The target is an NAD(P)-binding protein from the Marasmiineae fungi, possibly just one domain of it.

Target sequence: MSQESEYNRVILVTGSNTGIGFQLVRLLAAKGHTVYLAARRVDAGKEAQQKLKTEHGLEVKFVHLDLHDIKSIETAKDTIEKEEGRLDVLVNNAGMASSTDLDHPSNRSTSDSTT

The site combines a helical face (Ile20, Gln23, Leu24, Leu27), a strand (Val89 to Val91) with its flanking loops, and a hydrophobic patch around Leu65 and Ile73. The binder is a nanobody, numbered sequentially along its chain.

Starting binder: QVQLVESGGGPVEAGGSLRLSCAASGRTSRNIVMAWFRQAPGKEREFLSVLIWSLDLTSIADSVKGRFTMSRDPAKITVYLQMNGLKPEDTAVYYCAAVGISFYPSEDLRSYPVDWGQGTQVTVSS

Every structure and binding verdict here comes from computation rather than experiment. The starting binder is our first lead.

## Variant 1

The binder's CDR3 changes valine 99 to glycine, tyrosine 112 to phenylalanine and valine 114 to isoleucine. Val99 grazes target Asn93, Tyr112 grazes Asn92, and Val114 has no steady partner. Relative to the current lead, this variant is predicted to bind worse. No reliable pose emerges, so contacts cannot explain why.

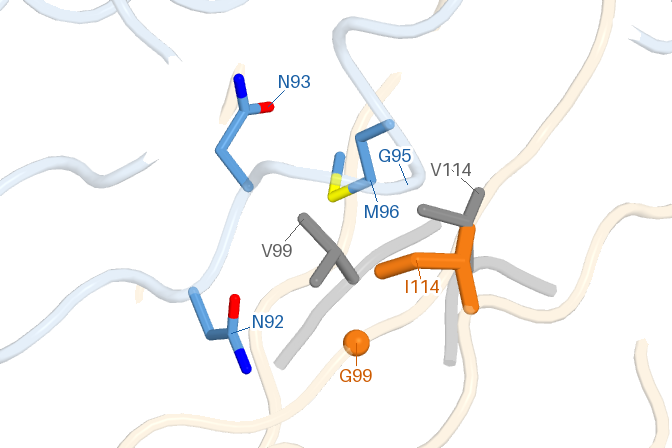
Valine 114 to isoleucine and valine 99 to glycine near target Asn92, Asn93, Gly95 and Met96, with old side chains gray, new ones orange and target residues blue. In every panel, a dashed line is a polar contact in that particular model; the text goes by what most predictions agree on, which may be fewer bonds.

## Variant 2

Let's talk about asparagine 31 to phenylalanine, threonine 58 to leucine and serine 102 to leucine. Asn31 has no stable contact, Thr58 brushes target Leu27, and Ser102 brushes Leu90 and Asn92. Together they hurt predicted binding. The complex is too uncertain to interpret.

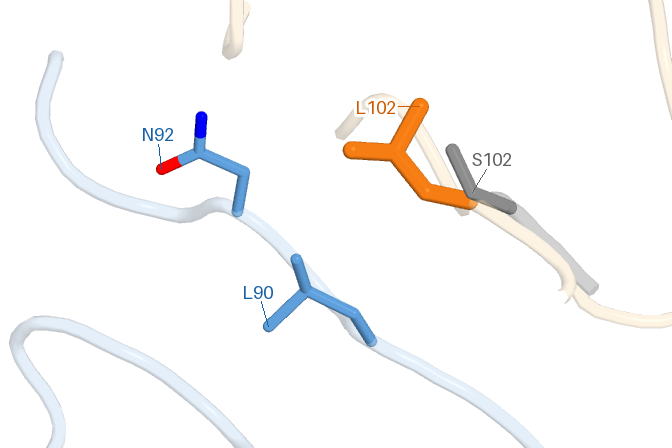
Serine 102 to leucine beside target Leu90 and Asn92.

## Variant 3

Note serine 102 to threonine, serine 111 to threonine and tyrosine 112 to phenylalanine. All three old residues skim target Asn92. Expected affinity stays about the same. The pose shifts, but these conservative replacements still make only glancing contacts.

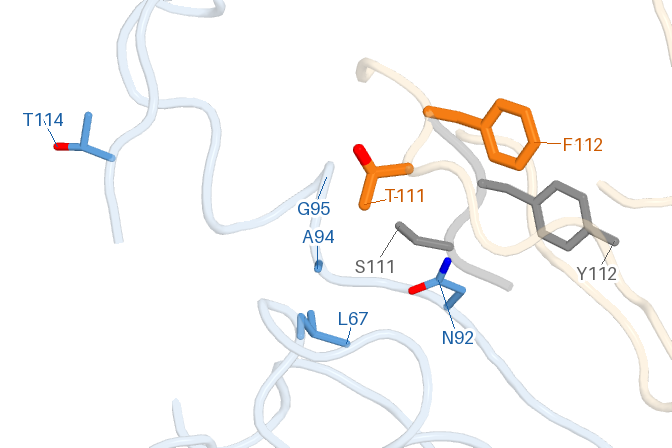
Serine 111 to threonine and tyrosine 112 to phenylalanine near target Leu67, Asn92, Ala94 and Gly95.

## Variant 4

Here arginine 110 to threonine joins valine 114 to isoleucine. Arg110's backbone hydrogen-bonds to target Asn92, while Val114 lacks a steady contact. Modelled binding roughly matches the lead's. In a shifted pose the bond disappears and Ile114 packs against target Ile20, perhaps compensating.

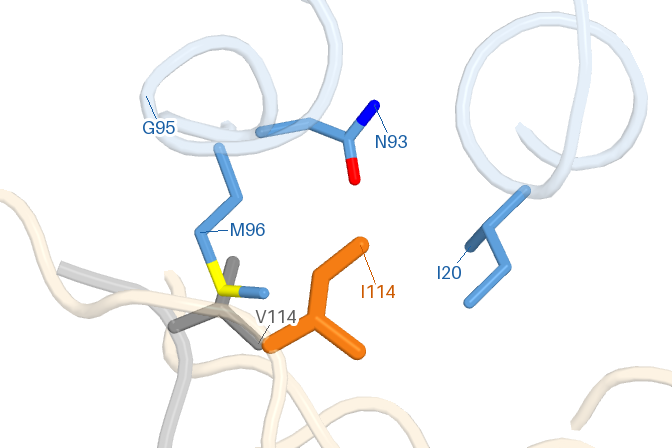
Valine 114 to isoleucine near target Ile20, Asn93, Gly95 and Met96.

## Variant 5

Consider aspartate 108 to proline and tyrosine 112 to serine. Asp108 has no lasting contact, and Tyr112 grazes target Asn92. The pair helps predicted binding and becomes the current lead.

The binder repositions. Pro108's backbone hydrogen-bonds to target Asn92, Ser112 bonds to the backbones of Asn92 and Ala94, and binder Leu109 reaches target Leu65. Proline's rigidity and serine's small size may together help seat CDR3.

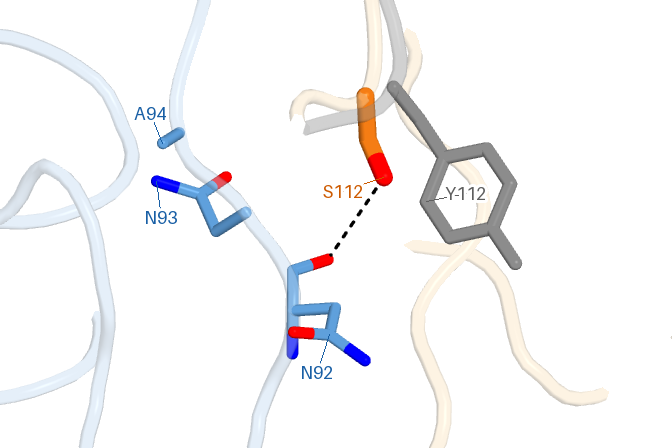
Tyrosine 112 to serine by target Asn92, Asn93 and Ala94, with the old binder laid onto the new pose.

## Variant 6

Note glutamate 107 to methionine and serine 112 to phenylalanine. Glu107 skims target Leu90 and Asn92, and Ser112 makes the bonds just described. Computed affinity weakens. The pose moves, and neither replacement holds a steady contact. Losing Ser112's bonds plausibly contributes.

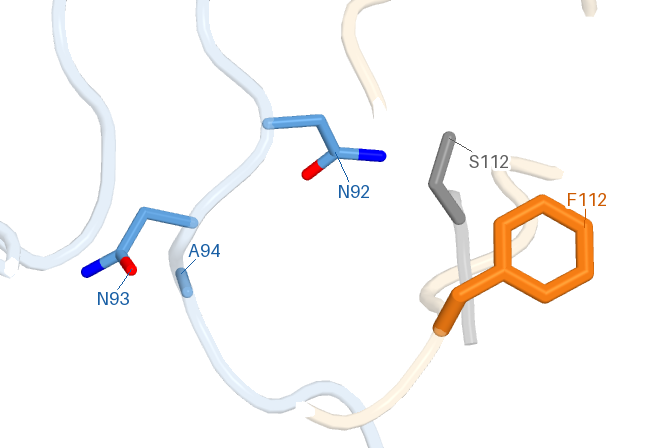
Serine 112 to phenylalanine near target Asn92, Asn93 and Ala94.

## Variant 7

Next come isoleucine 52 to valine and leucine 109 to proline. Ile52 rests on target Leu24 and Leu27, and Leu109 on Leu65, Leu67, Ile73, Lys77 and Leu90. Relative to the current lead, predicted binding is far better, and both mutations carry forward.

Val52 only brushes the helix, while Pro109 nestles against target Thr14, Leu65, Ile73 and Leu90. In the adjusted pose, binder Ser102 and Tyr104 pair backbone to backbone with target Leu90 and Asp88. Proline may stiffen CDR3 for this strand-like pairing, though neither mutation is tested alone.

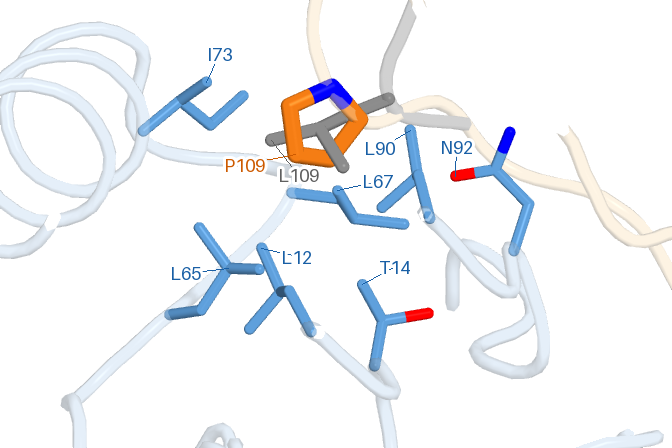
Leucine 109 to proline among target Leu12, Thr14, Leu65, Leu67, Ile73, Leu90 and Asn92.

## Variant 8

Let's talk about aspartate 56 to asparagine and tyrosine 104 to asparagine. Asp56 has no steady partner, while Tyr104 packs and pairs with target Asp88. They hurt modelled binding. The pose shifts, and binder positions 102 and 104 both lose their backbone pairing, a likely cost.

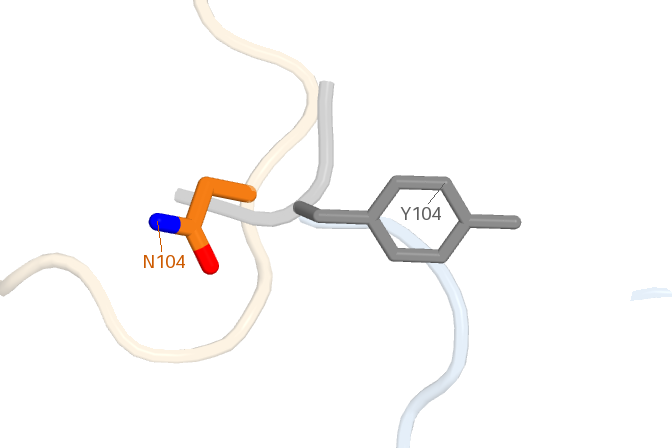
Tyrosine 104 to asparagine, with the old binder laid onto the new pose and no target residue close enough to draw.

## Variant 9

Note leucine 55 to glutamate, glycine 100 to threonine and valine 114 to leucine. Leu55 grazes target Arg9, Gly100 pairs with Asn92's backbone, and Val114 now rests on Ile20. Predicted affinity drops sharply. Glu55 hydrogen-bonds to target His33, but Thr100 loses the pairing and Leu114 only brushes Ile20. These losses probably outweigh the gain.

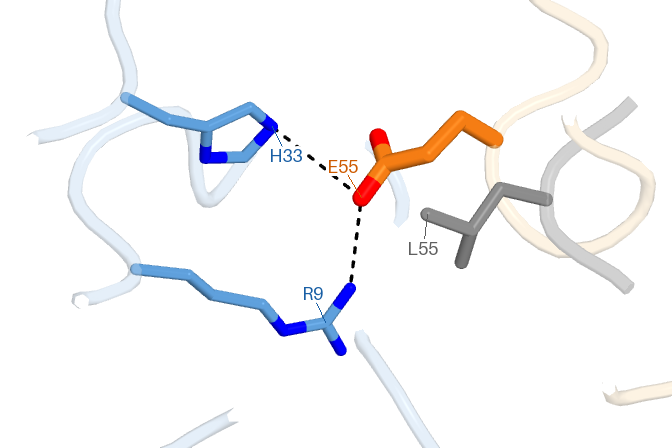
Leucine 55 to glutamate beside target Arg9 and His33.

## Variant 10

This variant changes glycine 100 to leucine, proline 109 to lysine and arginine 110 to glutamate. Gly100 and Arg110 bond through their backbones to target Asn92, and Pro109 occupies the hydrophobic patch. Against the lead, expected binding is far worse. Lysine's charge may suit that patch poorly, but without a trustworthy pose this is conjecture.

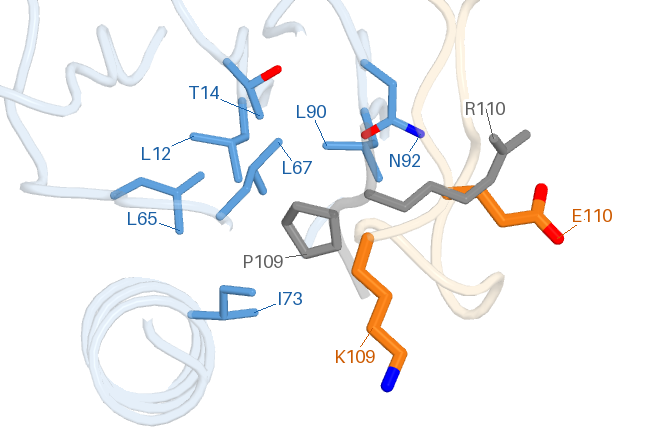
Proline 109 to lysine and arginine 110 to glutamate, laid onto the lead's pose near target Leu65, Ile73, Leu90 and Asn92.

## Variant 11

Consider threonine 58 to serine and serine 102 to glutamate. Thr58 skims target Leu27, and Ser102 pairs with Leu90's backbone. Predicted binding hardly changes. Both contacts persist, consistent with backbone pairing tolerating different side chains.

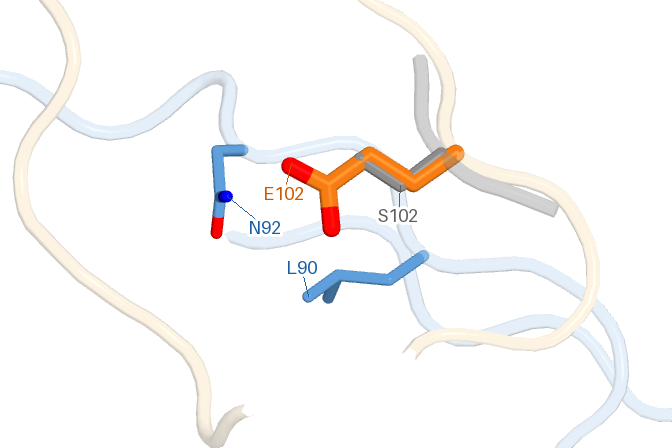
Serine 102 to glutamate beside target Leu90 and Asn92.

## Variant 12

Note valine 50 to isoleucine, serine 102 to glutamate and tyrosine 104 to asparagine. Val50 rests on target Leu27, while Ser102 and Tyr104 pair with Leu90 and Asp88. Computed affinity improves, making this the current lead.

The larger Ile50 packs against target Gln23 and Leu24. Glu102 keeps its pairing, leans on Leu90 and hydrogen-bonds to Asn92. Asn104 stays paired, unlike in variant 8. Neither Glu102 nor Asn104 belonged to an improved variant earlier, so Ile50 or the combination may be responsible.

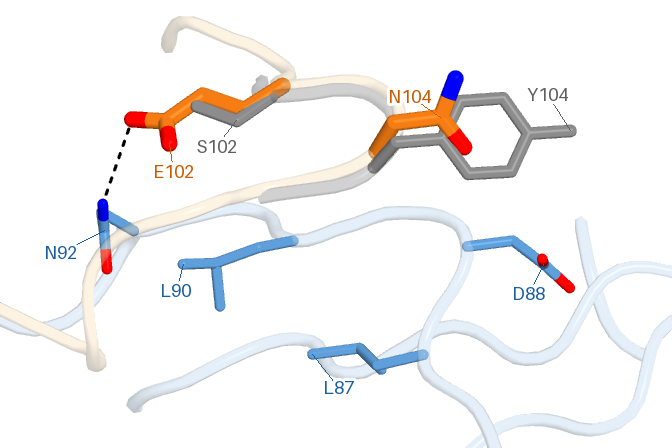
Serine 102 to glutamate and tyrosine 104 to asparagine along target Leu87, Asp88, Leu90 and Asn92.

## Variant 13

Now take glycine 100 to arginine and serine 112 to tyrosine. Gly100 brushes target Val91 and Asn92, while Ser112 packs against Asn92 and pairs with Ala94. Relative to the lead, predicted binding is far worse. Tyr112 keeps those contacts, but binder Val99 leaves target Val91, and binder Ser111 loses its bond to Met96. The added bulk may unsettle neighbouring residues.

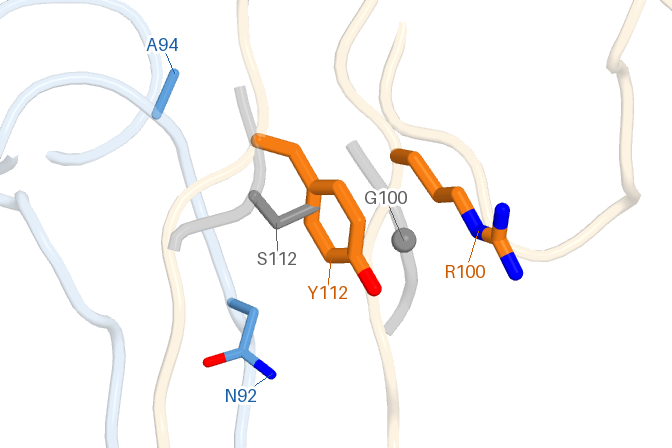
Serine 112 to tyrosine and glycine 100 to arginine near target Asn92 and Ala94.

## Variant 14

Let's talk about aspartate 56 to asparagine, threonine 58 to serine and alanine 97 to proline. Asp56 has no stable contact, Thr58 grazes target Leu27, and Ala97 grazes Ile20. They barely alter modelled binding. Pro97 packs against Ile20 as binder Val114 leaves it, apparently an even trade.

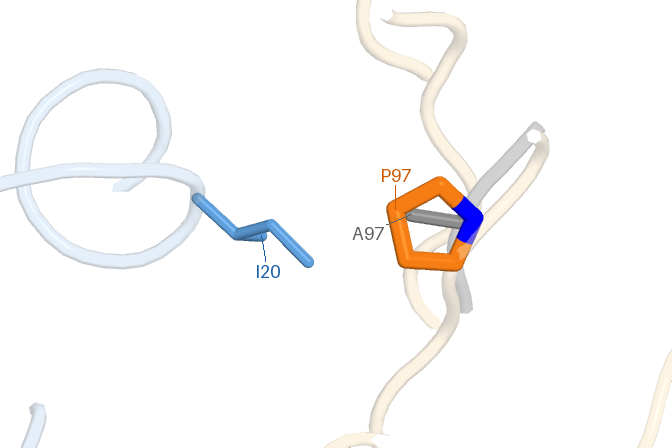
Alanine 97 to proline beside target Ile20.

## Variant 15

Note alanine 35 to threonine and proline 113 to glycine. Ala35 rests on target Ile20, and Pro113 lacks a steady partner. Expected affinity is essentially unchanged. Thr35 keeps the packing, and Gly113 pairs with the backbones of target Asn92 and Ala94. Glycine's flexibility might offset those new bonds.

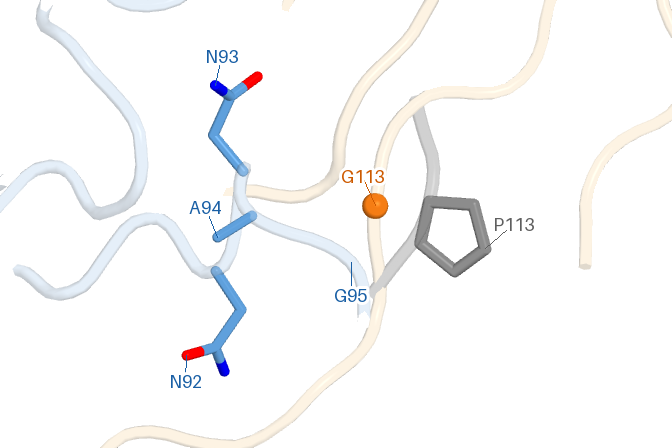
Proline 113 to glycine near target Asn92, Asn93, Ala94 and Gly95.

## Variant 16

Here we have glycine 100 to threonine, glutamate 102 to threonine and proline 108 to tryptophan. Gly100 brushes target Val91 and Asn92, Glu102 engages Leu90 and Asn92, and Pro108 skims Ile73 and Leu90. Against the lead, predicted binding is far worse.

Trp108 packs extensively, from target Leu12 to Ile80 and Leu87. However, position 102 keeps only its backbone pairing, and binder Ile101 and Pro105 leave target Val89. The new packing apparently cannot repay a looser hold on the strand.

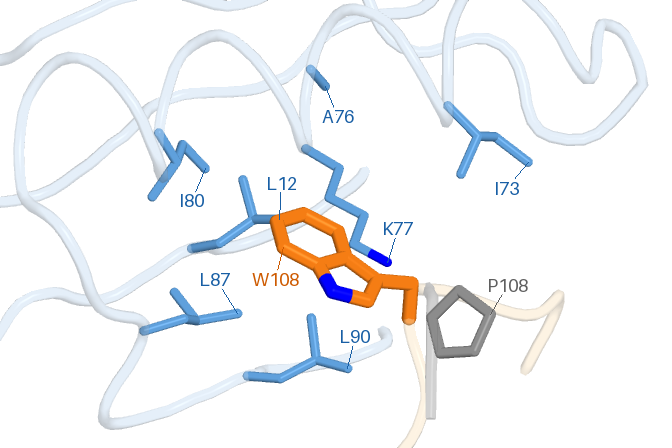
Proline 108 to tryptophan among target Leu12, Ile73, Ala76, Lys77, Ile80, Leu87 and Leu90.

## What this target wants

The best design is variant 12, which retains the mutations of variants 5 and 7. It has a confidently modelled interface and is predicted to bind far better than the starting binder.

Final binder: QVQLVESGGGPVEAGGSLRLSCAASGRTSRNIVMAWFRQAPGKEREFLSILVWSLDLTSIADSVKGRFTMSRDPAKITVYLQMNGLKPEDTAVYYCAAVGIEFNPSEPPRSSPVDWGQGTQVTVSS

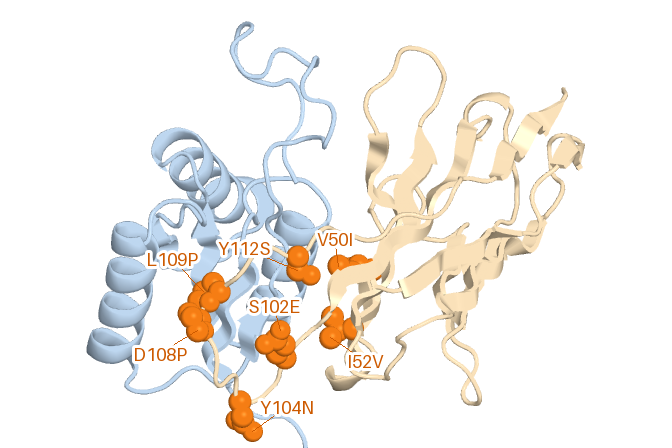
The final complex, with the target pale blue, the binder pale orange and side chains that differ from the start as orange spheres.

The predictions favor a CDR3 running along the target's strand, with binder positions 102, 104 and 112 pairing with the backbones of target Leu90, Asp88 and Ala94. Hydrophobic binder residues Val99, Ile101 and Phe103 cover target Val89 and Val91. On the helix, binder Val33, Ala35, Phe37, Phe47, Ile50 and Leu57 supply nonpolar packing.

The favored loop has prolines at 108 and 109, the latter against target Leu65 and Ile73, with glutamate at 102 and a small serine at 112 beside target Asn92. The predictions argue against restoring an aromatic at 112, putting charge at 109 or trading strand contacts for bulk. They also favor keeping binder Gly100: every variant replacing it fares far worse, although each carries other mutations too.